The target is Holliday junction resolvase, from bacteria.

Target sequence, which may be one domain of the protein: MAKGNYYKYKTKKFFEEQGYSVDFLERTYRVYAKGKLIPVKKDVFASDVLAMGNGEIIFVQVKGGKSTTGINIKKAIEEFNKYPFPDYVKRIIVIWRERAREPELLEVNNETLNTTTGNT

Starting binder, a 68-residue minibinder: MSVKEIKKFISSLNFENPKQYKIAIRELAEKFKTSKSKKDDNMLFRMFKSLVKKYPDIFIELMLDEAQ

This is the structural model for those sequences.
């Protein structure tokens, strides 16, 4: 069912309760396939959510349920680091662990990418 | 620039011009850092979101330019 949407909604409420303005960063793209334009949904800059408030601009990835494994979190960091985000924005992975009342927040920095890619 | 001036600037943009887009994004970000009004925060949020979602390729180009 819509478990991914559930965690995105929980994340939206979490930031809104702290005074942020929040919206989802889904965009419909059209691609040519078999001679037709076909709509495709895609996250913008590897982000599920945009949150802005308290002087901060935050691009957010949301992980919950089975997607909270260390491998999936490392992949999320790698997805963020495909883009050279400007210094005036934050990149946060929001992690909803099972039975947690509040999410875990992981801020992604350029040094986090360097550490992750050093595994090869 | 004031929030109202930024709004007017953005409404008149040629969205294919990366220089004007870059100015708009920077003005929004700088204004947001110093904003003390929820009303202004909401206006700045809608404008920033619109630029990022509508023209993601230009935002990527801007990011690459600033990384230099």
């Amino acid at each position: 069912m819509a478990k991914g949407n559930y965690y995105k909604y929980k994340t939206k409420k979490f930031f809104e309760e702290q005074g942020y303005s929040v919206d989802f960063l889904e965009r419909t793209y059209r691609v040519y396939a078999k001679g037709k334009l076909i709509p495709v949904k895609k996250d913008v800059f590897a982000s599920d959510v945009l949150a802005m408030g308290n002087g901060e601009i935050i691009f957010v990835q949301v992980k919950g349920g089975k997607s909270t494994t260390g491998i999936n979190i490392k992949k999320a960091i790698e997805e963020f680091n495909k883009y050279p985000f400007p210094d005036y924005v934050k990149r946060i992975i929001v992690i909803w662990r099972e039975r947690a009342r509040e999410p875990e927040l992981l801020e992604v920095n350029n040094e986090t990418l360097n550490t992750t890619t050093g595994n090869t | 620039m004031s929030v109202k001036e930024i709004k007017k600037f953005i409404s008149s943009l040629n969205f294919e011009n990366p220089k004007q887009y870059k100015i708009a994004i920077r003005e929004l970000a700088e204004k947001f850092k110093t904003s003390k009004s929820k009303k202004d925060d909401n206006m700045l949020f809608r404008m920033f979101k619109s630029l990022v979602k509508k023209y993601p390729d230009i935002f990527i180009e801007l990011m690459l330019d600033e990384a230099q």

Every structure and every binding outcome described here is a computational prediction; none was measured in an assay.

## Mutant 1: Lys49→Leu/Lys53→Phe

The model suggested that Lys49→Leu/Lys53→Phe left affinity for the target lower than before. Both residues sit on the binder's helix 3. In the starting design, Lys49 lay against the target's Asp23 and Leu50 and formed a salt bridge with Asp23. The Lys53 side chain hydrogen-bonded to the backbone of target Phe24 and rested on Leu25, while its own backbone hydrogen-bonded to Arg27. The mutant could not be placed reliably on the target, so its new contacts are unknown. Phenylalanine cannot make the side-chain hydrogen bond that Lys53 made, which may be part of the problem. The starting sequence remained the working design.

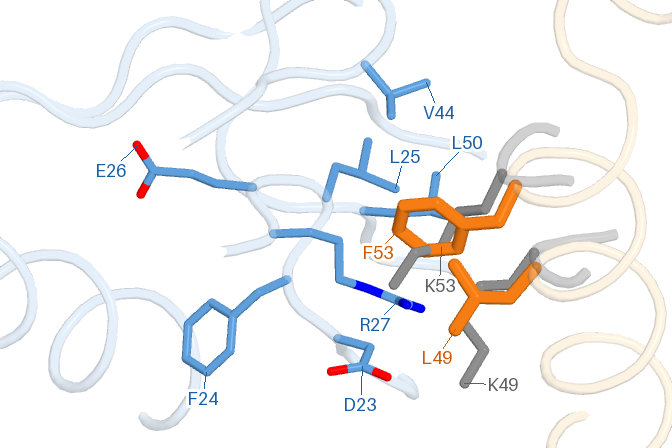
Lys49→Leu and Lys53→Phe near target residues Asp23, Phe24, Leu25, Arg27 and Leu50, with the old side chains in gray, the new ones in orange and the target in blue. Only one of the repeated predictions is pictured each time, with dashes for its possible hydrogen bonds; some don't hold up in repeat predictions, and the text doesn't count them.

## Mutant 2: Phe32→Ser/Phe45→Val/Ile60→Tyr

Binding after Phe32→Ser/Phe45→Val/Ile60→Tyr was predicted to be much stronger. On helix 2, Phe32 had covered the target's Met52, Gly53, Gly55, Glu56 and Ile57; Ser32 kept only Ile57. On helix 3, Val45 held on to Ser21, Val22, Leu50 and Met52 but gave up Asp23. On helix 4, Tyr60 met the same target residues as Ile60 had, Phe45 and Tyr83. Nearby, the backbone of Asn42 gained a hydrogen bond to Ser21. The contacts alone do not account for so large a gain. One possibility is that tyrosine, with both a ring and a hydroxyl group, suits the aromatic pair at Phe45 and Tyr83, but the three substitutions were not separated. All three were carried into the working design.

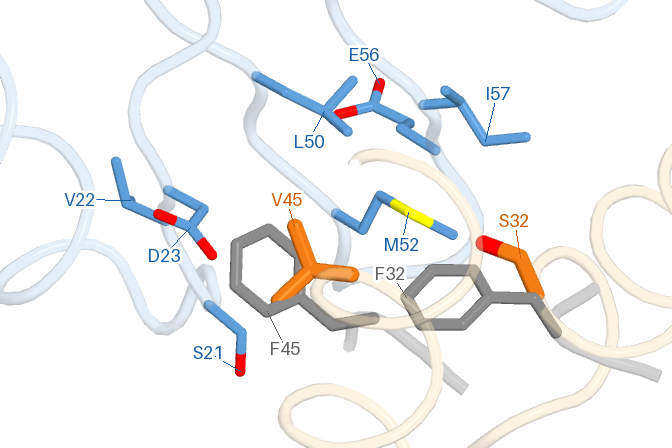
Phe32→Ser and Phe45→Val near target residues Ser21, Val22, Leu50, Met52 and Ile57.

## Mutant 3: Lys38→Met/Asp41→Glu/Glu66→Arg

Once Lys38→Met/Asp41→Glu/Glu66→Arg was in the sequence, affinity was expected to be much lower. In the working design, Lys38 and Asp41, both on helix 3, touched the target's Ser21 and Gly53 respectively. Glu66, on helix 4, only grazed Pro86 and Tyr88. No reliable placement emerged for the mutant. These were modest contacts, and they do not explain such a large drop. The working design was unchanged.

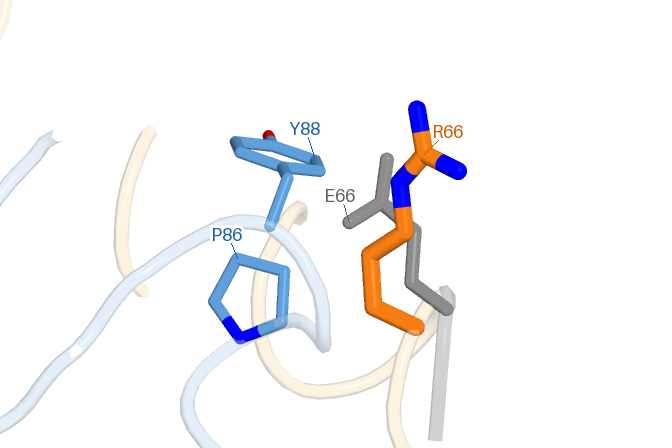
Glu66→Arg near target residues Pro86 and Tyr88.

## Mutant 4: Ser32→Ile/Tyr60→Phe/Leu64→Glu

Predicted binding strength for the Ser32→Ile/Tyr60→Phe/Leu64→Glu variant seemed far lower than for the running best. Before the change, Ser32 lay on the target's Ile57, Tyr60 on Phe45 and Tyr83, and Leu64 came only lightly against Pro84. The model gave no dependable position for the mutant, so none of the three replacements can be judged by its contacts. Glu64 puts a negative charge where a nonpolar side chain had approached a proline, which may have counted against it. None of the substitutions was kept.

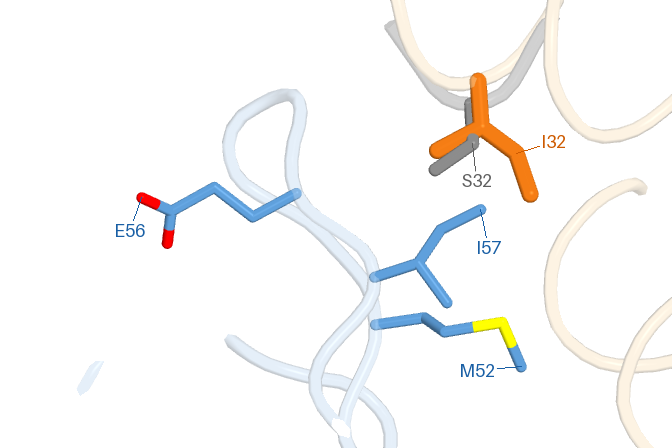
Ser32→Ile near target residues Met52, Glu56 and Ile57.

## Mutant 5: Ser32→His/Lys38→His/Val45→Gln

Bearing the Ser32→His/Lys38→His/Val45→Gln substitutions, the binder was predicted to bind the target less strongly. His32 reached much more of the target than Ser32 had: it covered Met52, Gly53, Gly55, Glu56 and Ile57, and its side chain hydrogen-bonded to the backbone of Gly53 and Glu56. His38, however, lost the contact with Ser21. Gln45 kept only Met52, adding a hydrogen bond to its backbone, where Val45 had also covered Ser21, Val22 and Leu50. Asn42 lost its hydrogen bonds to Ser21, though Lys49 gained one there. A likely contributor is the polar Gln45, a poorer match than valine for Val22 and Leu50. The working design stood.

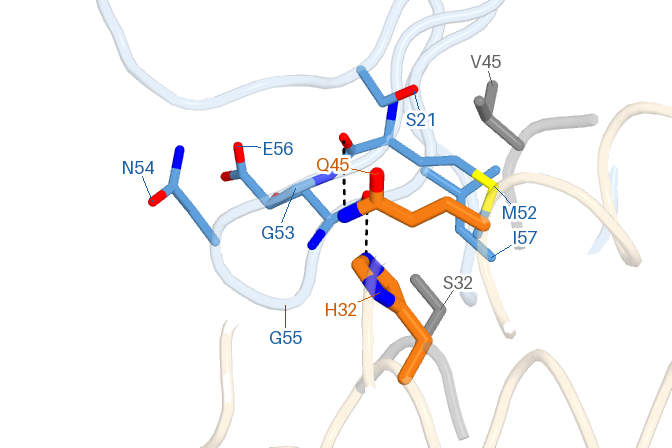
Ser32→His and Val45→Gln near target residues Ser21, Met52, Gly53, Glu56 and Ile57.

## Mutant 6: Asp41→Gln/Phe48→Ile/Lys49→Tyr

The model suggested that Asp41→Gln/Phe48→Ile/Lys49→Tyr left affinity for the target much lower than before. All three positions are on helix 3. Asp41 had touched the target's Gly53, Phe48 had covered Leu50, Met52, Ile57 and Phe59, and Lys49 had contacted Asp23 and Leu25, with a salt bridge to Asp23. The mutant's position on the target was too uncertain to read. Isoleucine is smaller than phenylalanine and has no ring, so it may have filled the nonpolar patch around Phe48 less well. The working design stayed as it was.

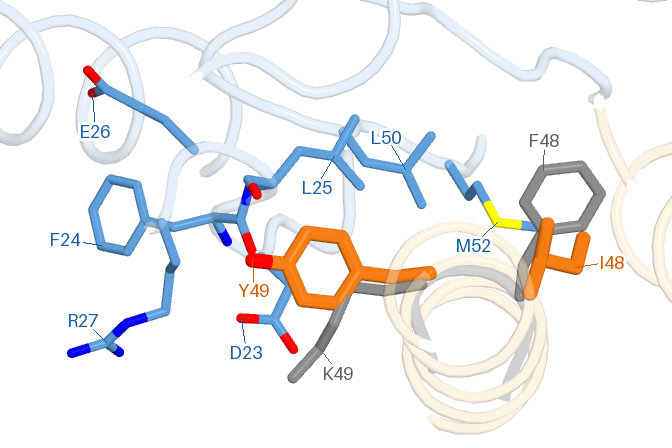
Phe48→Ile and Lys49→Tyr, with the variant laid onto the earlier design's pose, near target residues Asp23, Leu25, Leu50 and Met52.

## Mutant 7: Ala29→Glu/Lys38→Leu/Leu64→Pro

Binding after Ala29→Glu/Lys38→Leu/Leu64→Pro was predicted to be much weaker. Ala29, on helix 2, had rested on the target's Tyr88, Lys38 had touched Ser21, and Leu64 had sat at the margin near Pro84. Again the model could not settle on a placement. Glu29 is larger than alanine and charged, which may suit the contact with Tyr88 poorly, although the other two changes could matter as much. The mutant was set aside.

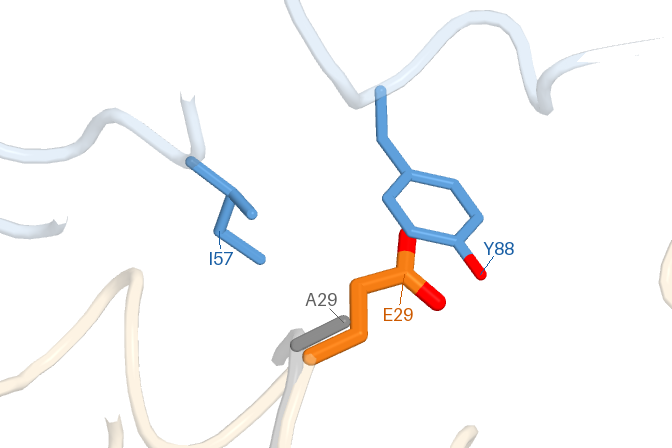
Ala29→Glu near target residues Ile57 and Tyr88.

## Mutant 8: Arg46→Lys/Lys49→Ala

Once Arg46→Lys/Lys49→Ala was in the sequence, affinity was expected to be higher. Both positions are on helix 3. Lys46 kept the positive charge of Arg46 and, like it, only skirted the target's Asp23. Ala49 still touched Asp23 but gave up the salt bridge and the contact with Leu25. Val45 now reached Asp23 as well, while Asn42 lost its side-chain hydrogen bond to Ser21 and Phe48 lost Ile57. The tally of contacts does not explain the improvement; perhaps a small side chain simply fits better at position 49. Both substitutions joined the working design.

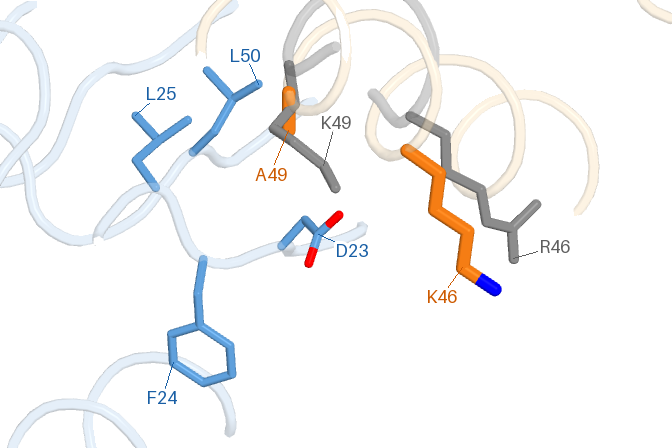
Arg46→Lys and Lys49→Ala near target residues Asp23, Phe24, Leu25 and Leu50.

## Mutant 9: Leu28→His/Phe48→Leu

Predicted binding strength for the Leu28→His/Phe48→Leu variant seemed far lower than for the running best. Leu28, on helix 2, had made only light contact with the target's Met52, whereas Phe48 lay firmly on Leu50, Met52 and Phe59. The mutant had no trustworthy placement. Leucine offers less surface than phenylalanine and no ring, a plausible handicap beside these residues. The working design was retained.

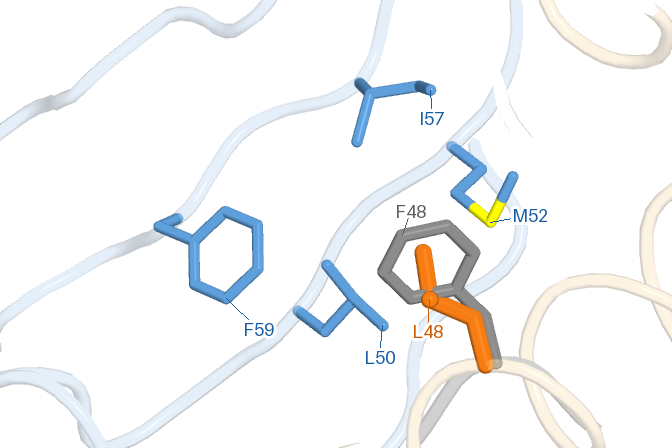
Phe48→Leu near target residues Leu50, Met52, Ile57 and Phe59.

## Mutant 10: Ile23→Glu/Asp41→Met/Glu61→Leu

Bearing the Ile23→Glu/Asp41→Met/Glu61→Leu substitutions, the binder was predicted to bind the target less strongly. Positions 23 and 61 had no lasting contact with the target before or after. Asp41 had brushed Ser21, Met52, Gly53 and Asn54; Met41 instead settled on Met52. Asn42 gained a hydrogen bond to Ser21, and Ala67 lost its contact with Pro84. These mixed shifts do not explain the result. No change was adopted.

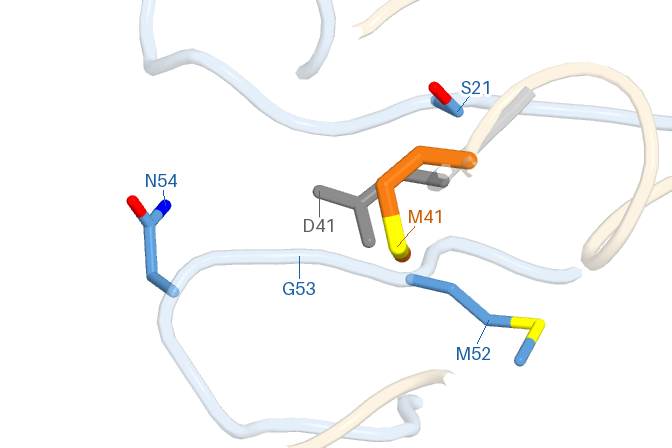
Asp41→Met near target residues Ser21, Met52, Gly53 and Asn54.

## Mutant 11: Lys22→Ser/Leu28→Ile

The model suggested that Lys22→Ser/Leu28→Ile left affinity for the target lower than before. Residue 22, on helix 2, did not touch the target in either version. Ile28 made firmer contact with the target's Met52 than Leu28 had, and Val45 picked up Ala51. No contact was lost, so the interface gives no reason for the decline. The working design carried on unaltered.

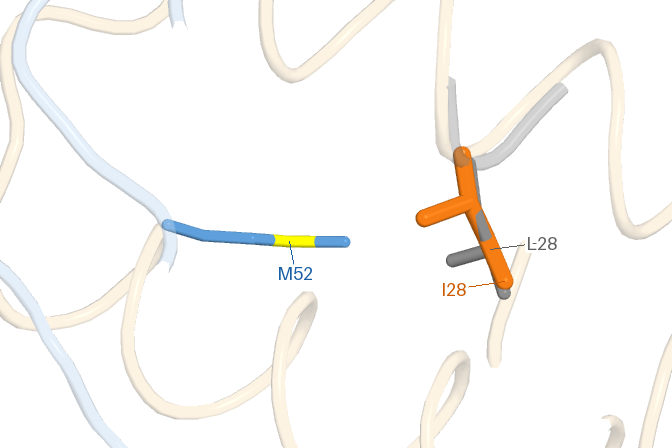
Leu28→Ile near target residue Met52.

## Mutant 12: Ser32→Ile/Pro56→Trp/Glu66→Gln

Binding after Ser32→Ile/Pro56→Trp/Glu66→Gln was predicted to be much weaker. Ile32 added the target's Met52 to the existing contact with Ile57. On helix 4, Pro56 had touched only Phe45; Trp56 spread over Val44, Phe45 and Tyr83 and hydrogen-bonded to Tyr29. Glu66 had hydrogen-bonded to Tyr88, but Gln66 made no steady contact, and Met63 lost Pro84. Losing the bond to Tyr88 may have contributed, although the larger contacts elsewhere evidently did not compensate. The working design was left alone.

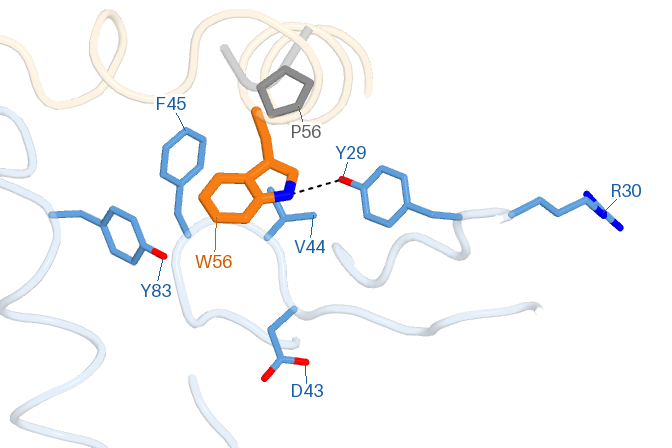
Pro56→Trp near target residues Tyr29, Val44, Phe45 and Tyr83.

## Mutant 13: Ser32→Ala/Leu44→His/Phe48→Leu

Once Ser32→Ala/Leu44→His/Phe48→Leu was in the sequence, affinity was expected to be much lower. Ala32 touched the target's Met52 as well as Ile57, and His44, on helix 3, stayed on Met52 as Leu44 had. Leu48 kept Leu50 and Met52 but lost Phe59. Lys33 gained Tyr88. The smaller, ringless Leu48 may have cost the design its hold on Phe59, though the polar His44 is also a candidate. The mutant was not carried forward.

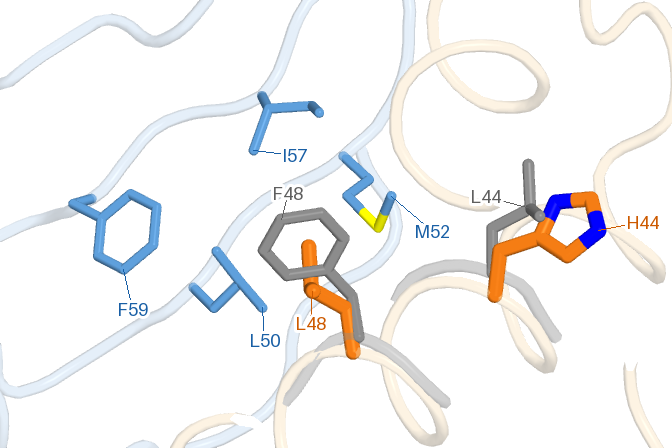
Leu44→His and Phe48→Leu near target residues Leu50, Met52, Ile57 and Phe59.

## Mutant 14: Ser32→Ala/Phe48→Leu/Tyr60→Trp

Predicted binding strength for the Ser32→Ala/Phe48→Leu/Tyr60→Trp variant seemed far lower than for the running best. Trp60 remained on the target's Phe45 and Tyr83, just as Tyr60 had, and Ala32 again reached Met52 and Ile57. Leu48 once more lacked Phe59. Elsewhere, Lys33 gained Tyr88, Asn42 gained a hydrogen bond to Ser21, and Met63 lost Tyr83. The missing Phe59 contact may matter, but tryptophan's greater bulk at position 60 cannot be excluded. The working design held.

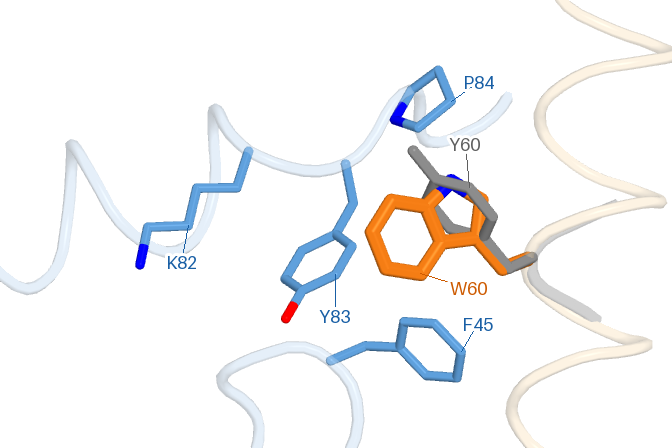
Tyr60→Trp near target residues Phe45, Lys82, Tyr83 and Pro84.

## Mutant 15: Leu44→Gln/Lys53→Arg

Bearing the Leu44→Gln/Lys53→Arg substitutions, the binder was predicted to bind the target far less strongly. Arg53 kept everything Lys53 had, including the side-chain hydrogen bond to the backbone of target Phe24, and added a salt bridge to Asp23 and a backbone hydrogen bond to Arg27. Gln44, by contrast, was left with only a slight touch on Met52. Ala67 also lost Pro84. A polar side chain facing Met52 may be the weak point, but the two changes were never tried apart. Neither was kept.

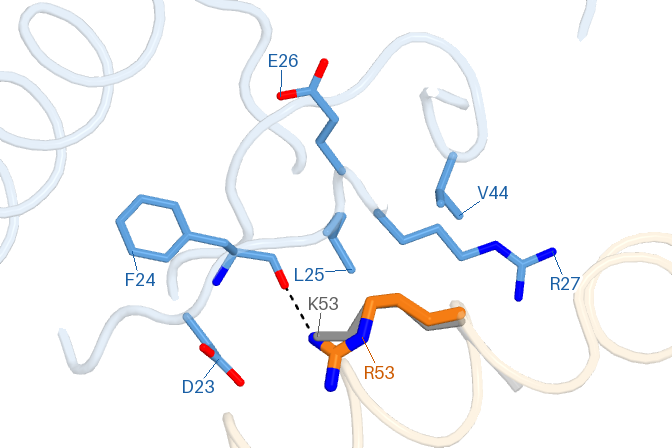
Lys53→Arg near target residues Asp23, Phe24, Leu25 and Arg27.

## Mutant 16: Ser32→His/Val52→Phe/Tyr60→Lys

The model suggested that Ser32→His/Val52→Phe/Tyr60→Lys left affinity for the target much lower than before. Ser32 had lain on the target's Ile57, Val52 on Leu25 and Phe45, and Tyr60 on Phe45 and Tyr83. The mutant could not be positioned with confidence. Lys60 swaps an aromatic ring for a charged chain beside two aromatic residues, a likely but unisolated fault. The working design was not altered.

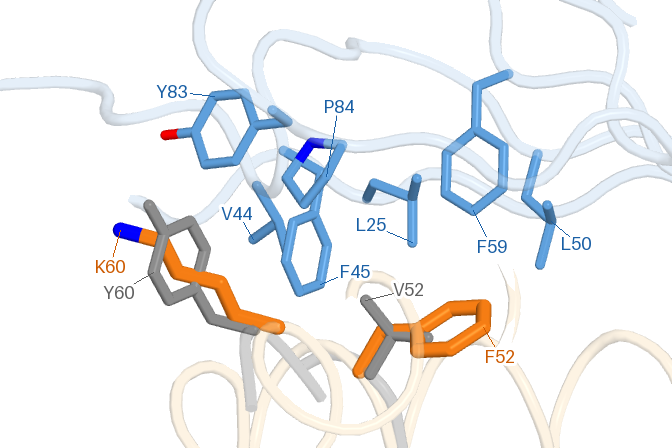
Val52→Phe and Tyr60→Lys near target residues Leu25, Phe45, Phe59 and Tyr83.

## The best design

The overall best was the product of mutants 2 and 8, carrying Phe32→Ser, Phe45→Val, Arg46→Lys, Lys49→Ala and Ile60→Tyr. It was predicted to bind far more strongly than the starting design, with a confidently modelled interface.

Final binder: MSVKEIKKFISSLNFENPKQYKIAIRELAEKSKTSKSKKDDNMLVKMFASLVKKYPDIFYELMLDEAQ

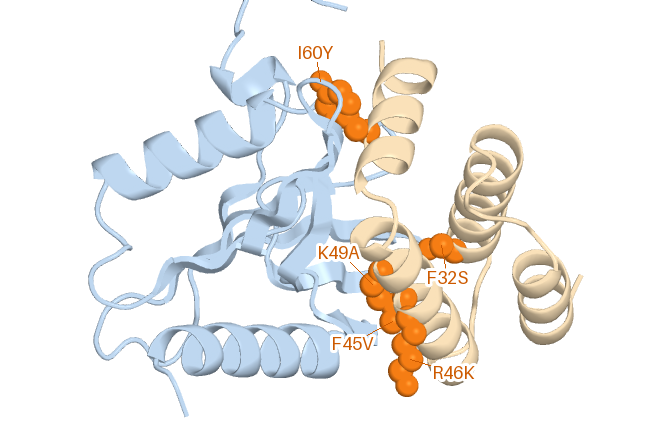
The whole final complex, with the target in pale blue, the binder in pale orange and the side chains that differ from the start as orange spheres.

## What this target wants from a binder

The predictions favor a nonpolar core on helix 3. Leu44, Val45 and Phe48 meet the target's Leu50 and Met52, with Phe48 also reaching Phe59. Polar replacements at 44 and 45, and smaller aliphatic ones at 48, appeared only in weaker mutants, though always alongside other changes. Val52 extends this surface to Leu25 and Phe45.

On helix 4, Phe59, Tyr60 and Met63 gather around the target's Phe45 and Tyr83, and Met63 continues onto Pro84, Phe85 and Pro86. Tyrosine is the favored choice at 60; phenylalanine, tryptophan and lysine all came in losing combinations. Pro56 is better left compact than enlarged to tryptophan, as far as that one combined test shows.

A few polar contacts appear worth keeping: Lys53 to the backbone of Phe24, Glu66 to Tyr88, and the backbones of Lys38 and Asn42 to Ser21. A salt bridge to Asp23 looks dispensable, since the working design improved when Lys49 became alanine alongside Arg46→Lys.

The main thing to avoid is adding bulk or contacts for their own sake. At position 32, isoleucine, histidine and alanine never appeared in a better design than serine did, even where they touched more of the target. Because nearly every test combined several substitutions, these are leanings for each position, not settled rules.